# Fitting an antibody to an iron-sulfur cluster assembly protein

A methionine, flexible and water-repelling, sits in a short helix of our target, the iron-sulfur cluster assembly accessory protein from Vampirovibrio. Nearby strands and a glycine-rich loop complete the site. All structures and binding effects described here are computed estimates that no experiment has tested.

The target sequence is: MSETTTQTAPQDIVSVTEEAAKKVQEILSQSNDAGVRLGVIGGGCAGLQYDMKPEAAPTEGDIIQEAHGVKFFVHPMVVPYLKDTTLDFSNDMLDGGFKFINPNATSSCGCGSSFGV

The starting antibody Fv is: VH: EVQLVESGGGLIQPGGSLRLSCSASEFNSGGYAPTWVRQAPGKGLEWVSIILLKGVTFYADSVKGRFSISRDDSRNTLYLQMNSLRAEDTAVYYCARAPFRLTFDGFYADFDIWGQGTMVTVSS VL: QSALTQPPSASGSPGQSVTISCTGTRSDIGDDDLVSWYQQHPGKAPKLIISENDKLASGVPARFSGSKSGNRASLTVSGLQTEDEADYYCSSNADFSTEPVFGTGTKVTVL

Computed backbone of the complex, before any changes:
Amino acid sequence: MSETTTQTAPQDIVSVTEEAAKKVQEILSQSNDAGVRLGVIGGGCAGLQYDMKPEAAPTEGDIIQEAHGVKFFVHPMVVPYLKDTTLDFSNDMLDGGFKFINPNATSSCGCGSSFGV
Amino acid sequence: EVQLVESGGGLIQPGGSLRLSCSASEFNSGGYAPTWVRQAPGKGLEWVSIILLKGVTFYADSVKGRFSISRDDSRNTLYLQMNSLRAEDTAVYYCARAPFRLTFDGFYADFDIWGQGTMVTVSS
Amino acid sequence: QSALTQPPSASGSPGQSVTISCTGTRSDIGDDDLVSWYQQHPGKAPKLIISENDKLASGVPARFSGSKSGNRASLTVSGLQTEDEADYYCSSNADFSTEPVFGTGTKVTVL
């Protein structure tokens, strides 16, 4: 369950788990960045890939979503790609790291971290 | 192999309308964005419009408000509706497929597969 | 938004190297912006040859290479061959822009 502490977006763009937010907070505390930019890459083997990058400040025109005390910067063009998507984090030794989970995803391939929309 | 074929070009008077079509053998696998790019005779390339997932569309300033991009995934077809045509719109119109990034670097796209083009001439 | 600047022409003999520049303002090609390159033979559609500054497109010979430094990108064709005679265009997106900008084009002649 996600929540925001700002009023910059009328509702959540992406669901962020508490585990993901904790890991992001850990990363941000090491770099003096204010939040994390979410991006999307199209044209991969399984369709879409998501990208995360710590940033010192939002860019003009960004939508800012706050979840569990962590700010996420989202360009308006990215918003449709995050619908019905959950950002999670796994400590699993074989499948660890950040995960973007979309229950409506219908395809995959053996190319790595891509998934279909 | 993906192939793109444009159609619908022709001669039209200023102020007229024309609809271009682009048929693809495989259009939507992989999350690519369909795109229109044009080239006036003897001139360079000019991006026209792109359509992203969920019908998100973008247009070059030179055509904004006059052109409308759309897609029909069931027919693997991309369309460009061109209204209020001007002499400056005279060009070969290519459809193309774009892998893209919307990330920390802003928006980036390149055009990895192109059709052969269809000629639009706007002349009285 | 203006086109990216390229020399109008370049030439070389078979086996030589030709380098084409692509220059924009900082708003056209910033430090983090990515540049692609296209080859177009007369009467044909453009073909992608370099993506993301320096990545060779599928099926493109290794004699093509790209680089970028600051607001300047370069395409180099080494070991020039007669089929490399074509027009070449760069392209980039500006920061926060949804409109790709193409270069003015360079005609490469093989002597």

Antibody residues are marked heavy or light and numbered sequentially along each chain, rather than by an antibody scheme. Each mutant is made from the template, meaning the best design so far, and compared with it.

1. Heavy G31H in CDR-H1 comes with light T98L in CDR-L3. The starting antibody cannot be placed reliably on the target, so neither old residue has known partners. Is the pair likely to strengthen binding? No, it probably weakens it, according to the prediction. The mutant's placement is also uncertain, leaving no contacts to explain the result.

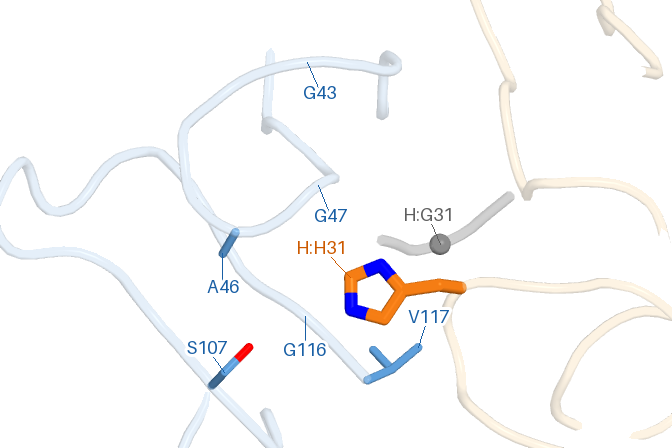
Heavy G31H is shown with the old residue in gray, the new in orange, and target Gly43, Ala46 and Gly47 in blue. In every panel, a dashed line is a polar contact in that particular model; the text goes by what most predictions agree on, which may be fewer bonds.

2. Heavy Y32L removes an aromatic ring from CDR-H1, and heavy L102H puts a polar ring into CDR-H3. The old contacts are again unknown. Do these edits weaken predicted binding? Yes, they do, and the template stays. No dependable binding arrangement emerges, and the effects of the two edits cannot be separated.

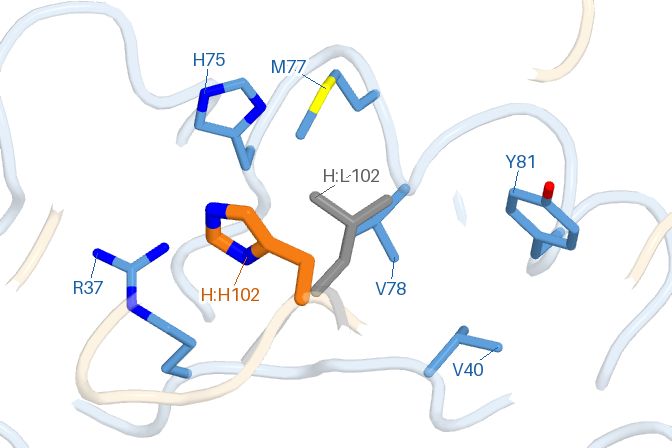
Heavy L102H appears with target Val40, Met77, Val78 and Tyr81.

3. Heavy L52I moves a side-chain branch closer to the backbone in CDR-H2, where heavy Leu52 has no assigned partner. How does it change affinity for the target? It probably lowers it, in the model, so leucine stays. Shape may matter here, since both residues are hydrophobic, but the complex is too uncertain to show how.

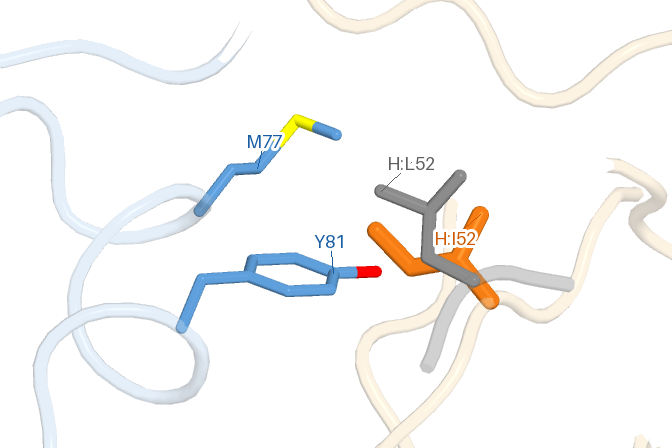
Heavy L52I is drawn with target Met77 and Tyr81.

4. Heavy T103E replaces a small polar CDR-H3 residue, its contacts unresolved, with a longer, negatively charged one. Does the mutant bind better or worse than the template? Worse, by prediction, and the edit is dropped. Length or charge could be responsible, though without a settled complex either is a guess.

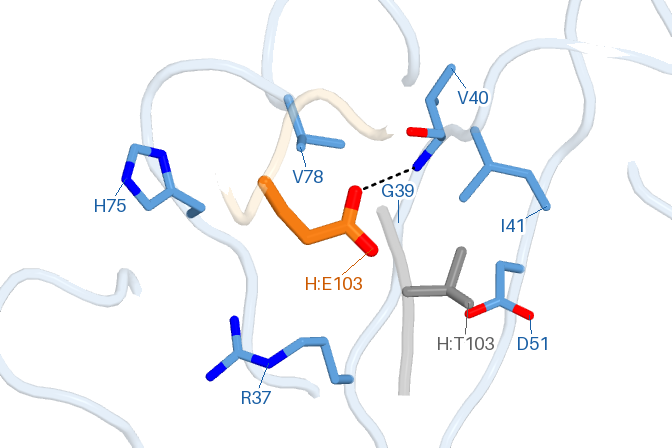
Heavy T103E is shown with target Arg37, Ile41 and Asp51, the old antibody overlaid on the new pose.

5. Heavy F104H exchanges a CDR-H3 phenylalanine, also without known partners, for a smaller, polar ring. Is the target held more firmly? Yes, it is predicted to be held far more firmly, and this mutant becomes the template. The antibody now takes a well-defined position, with heavy His104 against target Lys53. A ring that can form hydrogen bonds plausibly suits this charged strand, which also carries target Asp51 and Glu55, better than a purely hydrophobic one.

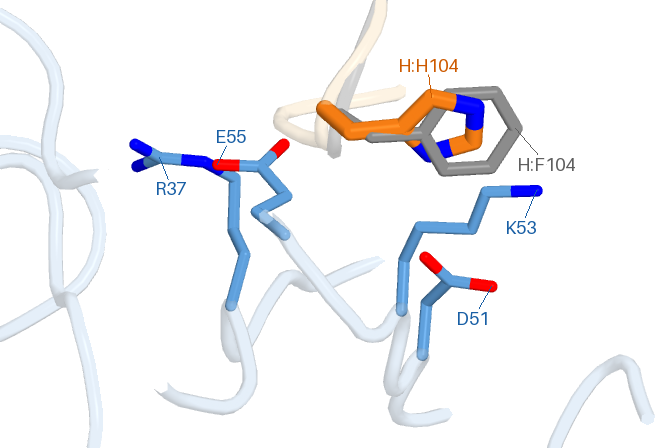
Heavy F104H appears with target Arg37, Asp51, Lys53 and Glu55.

6. Heavy F58L shrinks a CDR-H2 residue resting on target Met77, while light F96Y adds a hydroxyl to a CDR-L3 ring lying against target His75. Where should this mutant rank against the template? Above it in predicted binding, so both edits carry forward. Heavy Leu58 only grazes target Met77, but light Tyr96 now reaches that methionine while keeping its histidine contact. The light chain may be taking over some packing from the heavy chain, although neither edit can be credited alone.

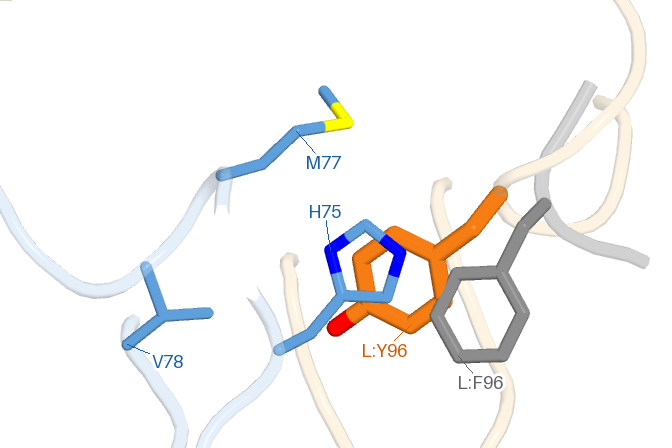
Light F96Y is drawn with target His75, Met77 and Val78.

7. Heavy G31A adds a methyl group where glycine brushes target Gly42, Gly43, Gly47 and Leu48. It comes with light G30R, at a CDR-L1 position with no lasting target contact. Are they likely to strengthen binding? No, the modeled effect is about neutral, and neither is kept. Heavy Ala31 gains a backbone hydrogen bond to target Gly43 as heavy Gly30 loses its own, which suggests an even trade. Light Arg30 finds no stable partner on the target.

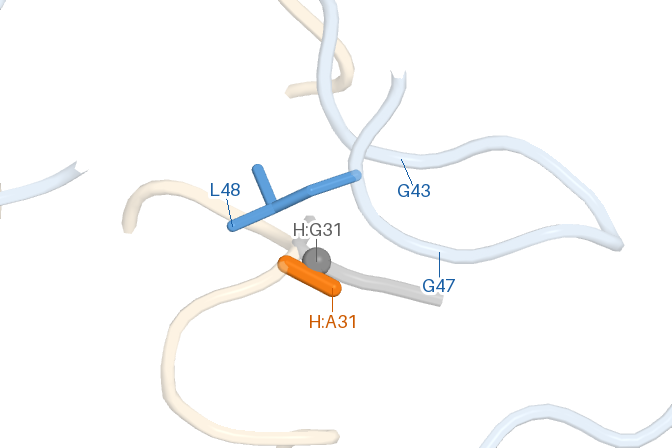
Heavy G31A is shown with target Gly43, Gly47 and Leu48.

8. Heavy R101L and heavy L102F alter neighbors in CDR-H3. Heavy Arg101 leans on target Ile41, while heavy Leu102 nestles among target Val40, Met77, Val78 and Tyr81 and shares a backbone hydrogen bond with the first of these. Do the edits weaken binding? Yes, the predicted loss is large, and the template stands. Heavy Leu101 still meets target Ile41. Heavy Phe102 keeps the backbone bond but trades target Tyr81 for His75. Elsewhere, target Met77 loses light Tyr96 and gains heavy Leu58, and heavy His104 forms a hydrogen bond to target Lys53. The larger ring may fit the hydrophobic cluster poorly, or the arginine's charge may be missed.

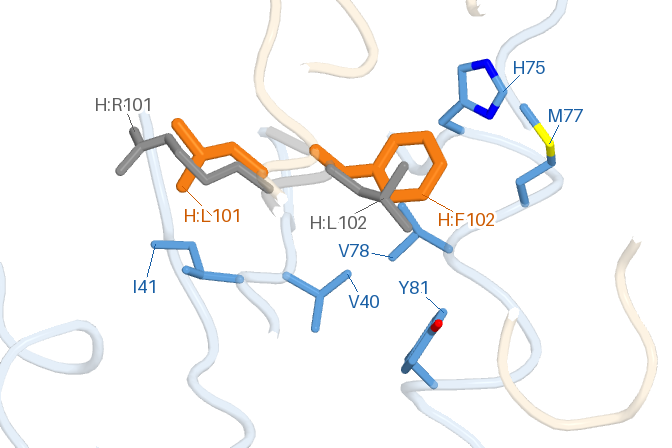
Heavy R101L and L102F appear with target Val40, Ile41, His75, Met77, Val78 and Tyr81.

9. Heavy L52F and heavy V56I enlarge two CDR-H2 residues: the leucine skims target Met77 and Tyr81, and the valine rests on target Pro80. How does affinity change? It is predicted to stay about the same, so the template remains. Heavy Phe52 presses more fully on both partners and heavy Ile56 adds target Met77. However, heavy Leu102 loses target Tyr81 and light Tyr96 loses target Met77, so the new packing may simply displace the old.

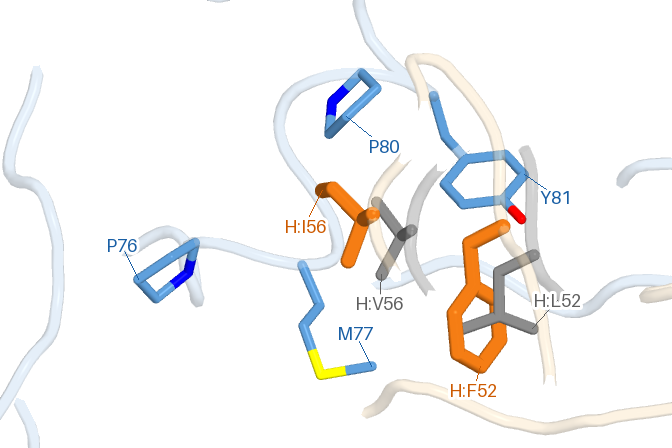
Heavy L52F and V56I are drawn with target Pro76, Met77, Pro80 and Tyr81.

10. Heavy R101W puts a bulky ring where arginine meets target Ile41, and heavy L102D puts an acid where leucine sits among target Val40, Met77, Val78 and Tyr81. Is binding better or worse than the template's? Far worse, the model predicts, and both edits are discarded. The antibody no longer has a reliable position. Burying a charge among hydrophobic residues is a likely cause, though the tryptophan may contribute.

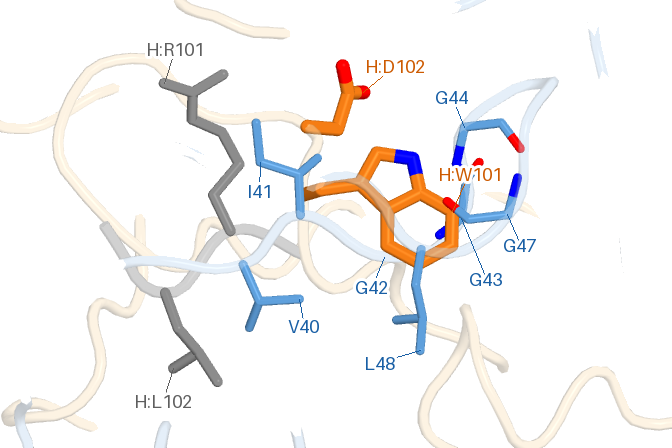
Heavy R101W and L102D are shown with target Val40, Ile41, Gly42 and Gly43, the mutant overlaid on the template's pose.

11. Heavy F100L changes a CDR-H3 residue that lies against target Gly42 and Tyr81 and shares a backbone hydrogen bond with that glycine. Light Y96H changes the ring touching target His75 and Met77. Is the target bound more firmly now? No, far less firmly in the prediction, so the template holds. The mutant cannot be positioned with any certainty. The two large rings may help seat their loops, but which matters more is unresolved.

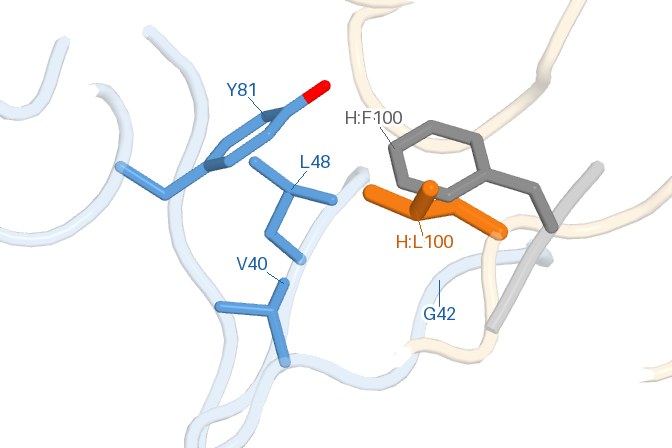
Heavy F100L appears with target Val40, Gly42, Leu48 and Tyr81.

12. Heavy G31A returns, at the glycine that brushes the target's glycine-rich loop, together with heavy H104Y, at the histidine beside target Lys53. How does this mutant rank against the template? Below it in computed binding, and it is set aside. Heavy Ala31 again takes over the backbone bond to target Gly43 from heavy Gly30, and also contacts target Gly47. Heavy Tyr104 still meets target Lys53. Since the alanine was tolerated in mutant 7, suspicion falls on tyrosine, which, like phenylalanine, may be too bulky here.

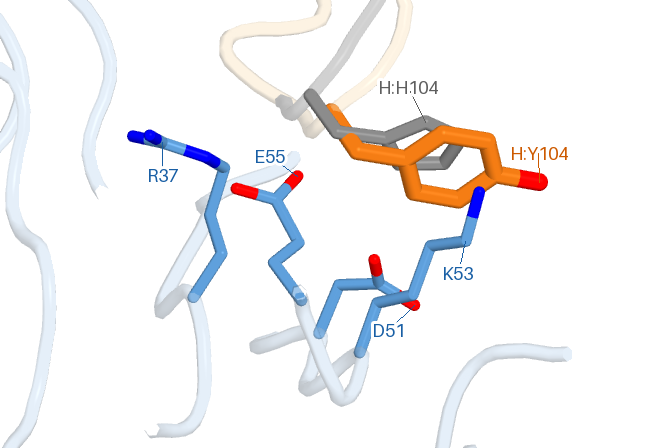
Heavy H104Y is drawn with target Arg37, Asp51, Lys53 and Glu55.

13. Heavy K54D reverses a charge in CDR-H2, and heavy V56I lengthens a nearby side chain. Both old residues rest on target Pro80. Is the pair likely to strengthen binding? Yes, stronger binding is predicted, and this becomes the template. Both new residues keep the proline contact, and heavy Ile56 also reaches target Met77. Aspartate may suit the nearby target Lys83 better than lysine does, although no salt bridge is seen. Neither edit is tested alone, so the credit cannot be divided.

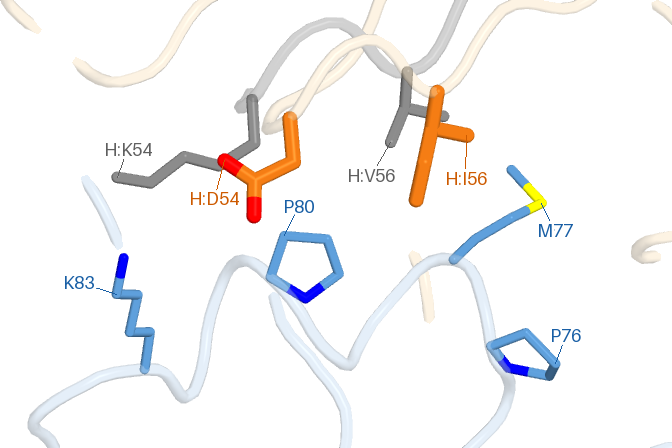
Heavy K54D and V56I are shown with target Pro76, Met77, Pro80 and Lys83.

14. Heavy I56T places a smaller, polar residue where isoleucine spans target Met77 and Pro80. Does it weaken binding? Yes, predicted binding falls sharply, and isoleucine stays. Heavy Thr56 makes no persistent contact with the target, heavy Leu52 loses target Tyr81, and heavy Leu53 loses target Pro80. A hydrophobic side chain here seems to hold its neighbors in the loop against the helix.

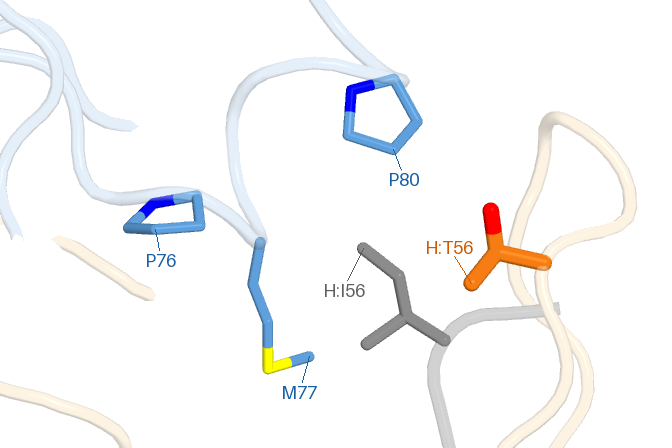
Heavy I56T appears with target Pro76, Met77 and Pro80.

The best design overall is mutant 13, carrying heavy K54D, V56I, F58L and F104H with light F96Y. Its interface is modeled with confidence, and it is predicted to bind far better than the starting antibody.

Its sequence is: VH: EVQLVESGGGLIQPGGSLRLSCSASEFNSGGYAPTWVRQAPGKGLEWVSIILLDGITLYADSVKGRFSISRDDSRNTLYLQMNSLRAEDTAVYYCARAPFRLTHDGFYADFDIWGQGTMVTVSS VL: QSALTQPPSASGSPGQSVTISCTGTRSDIGDDDLVSWYQQHPGKAPKLIISENDKLASGVPARFSGSKSGNRASLTVSGLQTEDEADYYCSSNADYSTEPVFGTGTKVTVL

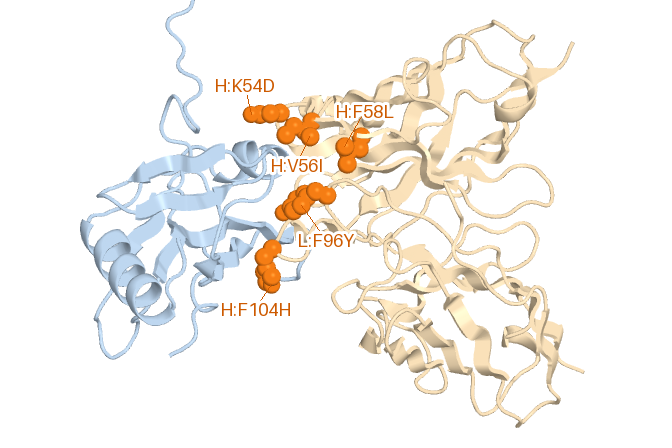
The whole final complex shows the target in pale blue and the antibody in pale orange, with side chains that differ from the start as orange spheres.

What does this target want from a binder? Along its strand and glycine-rich loop, the predictions favor backbone hydrogen bonds: heavy Leu102 to target Val40, heavy Phe100 to target Gly42, and heavy Gly30 to target Gly43, which heavy Tyr32 also engages. The favored CDR-H3 has an aromatic ring at heavy 100, arginine and threonine at heavy 101 and 103 against target Ile41, and leucine at heavy 102 in the hydrophobic cluster. Heavy 104 does best with histidine's small polar ring, which in the final model touches target Lys53 and forms a hydrogen bond with target Asp51.

Around the helix, the predictions favor hydrophobic cover for target Met77, Pro80 and Tyr81, supplied by heavy Leu52, Leu53, Ile56 and Phe107, with heavy Asp54 alongside and light Tyr96 against target His75. They argue against threonine at heavy 56 and larger rings at heavy 104. On the evidence of paired edits, they also discourage charged, polar or bulkier residues at heavy 102 and loss of the ring at heavy 100. Extra packing offers little expected gain when it displaces a neighbor's contact.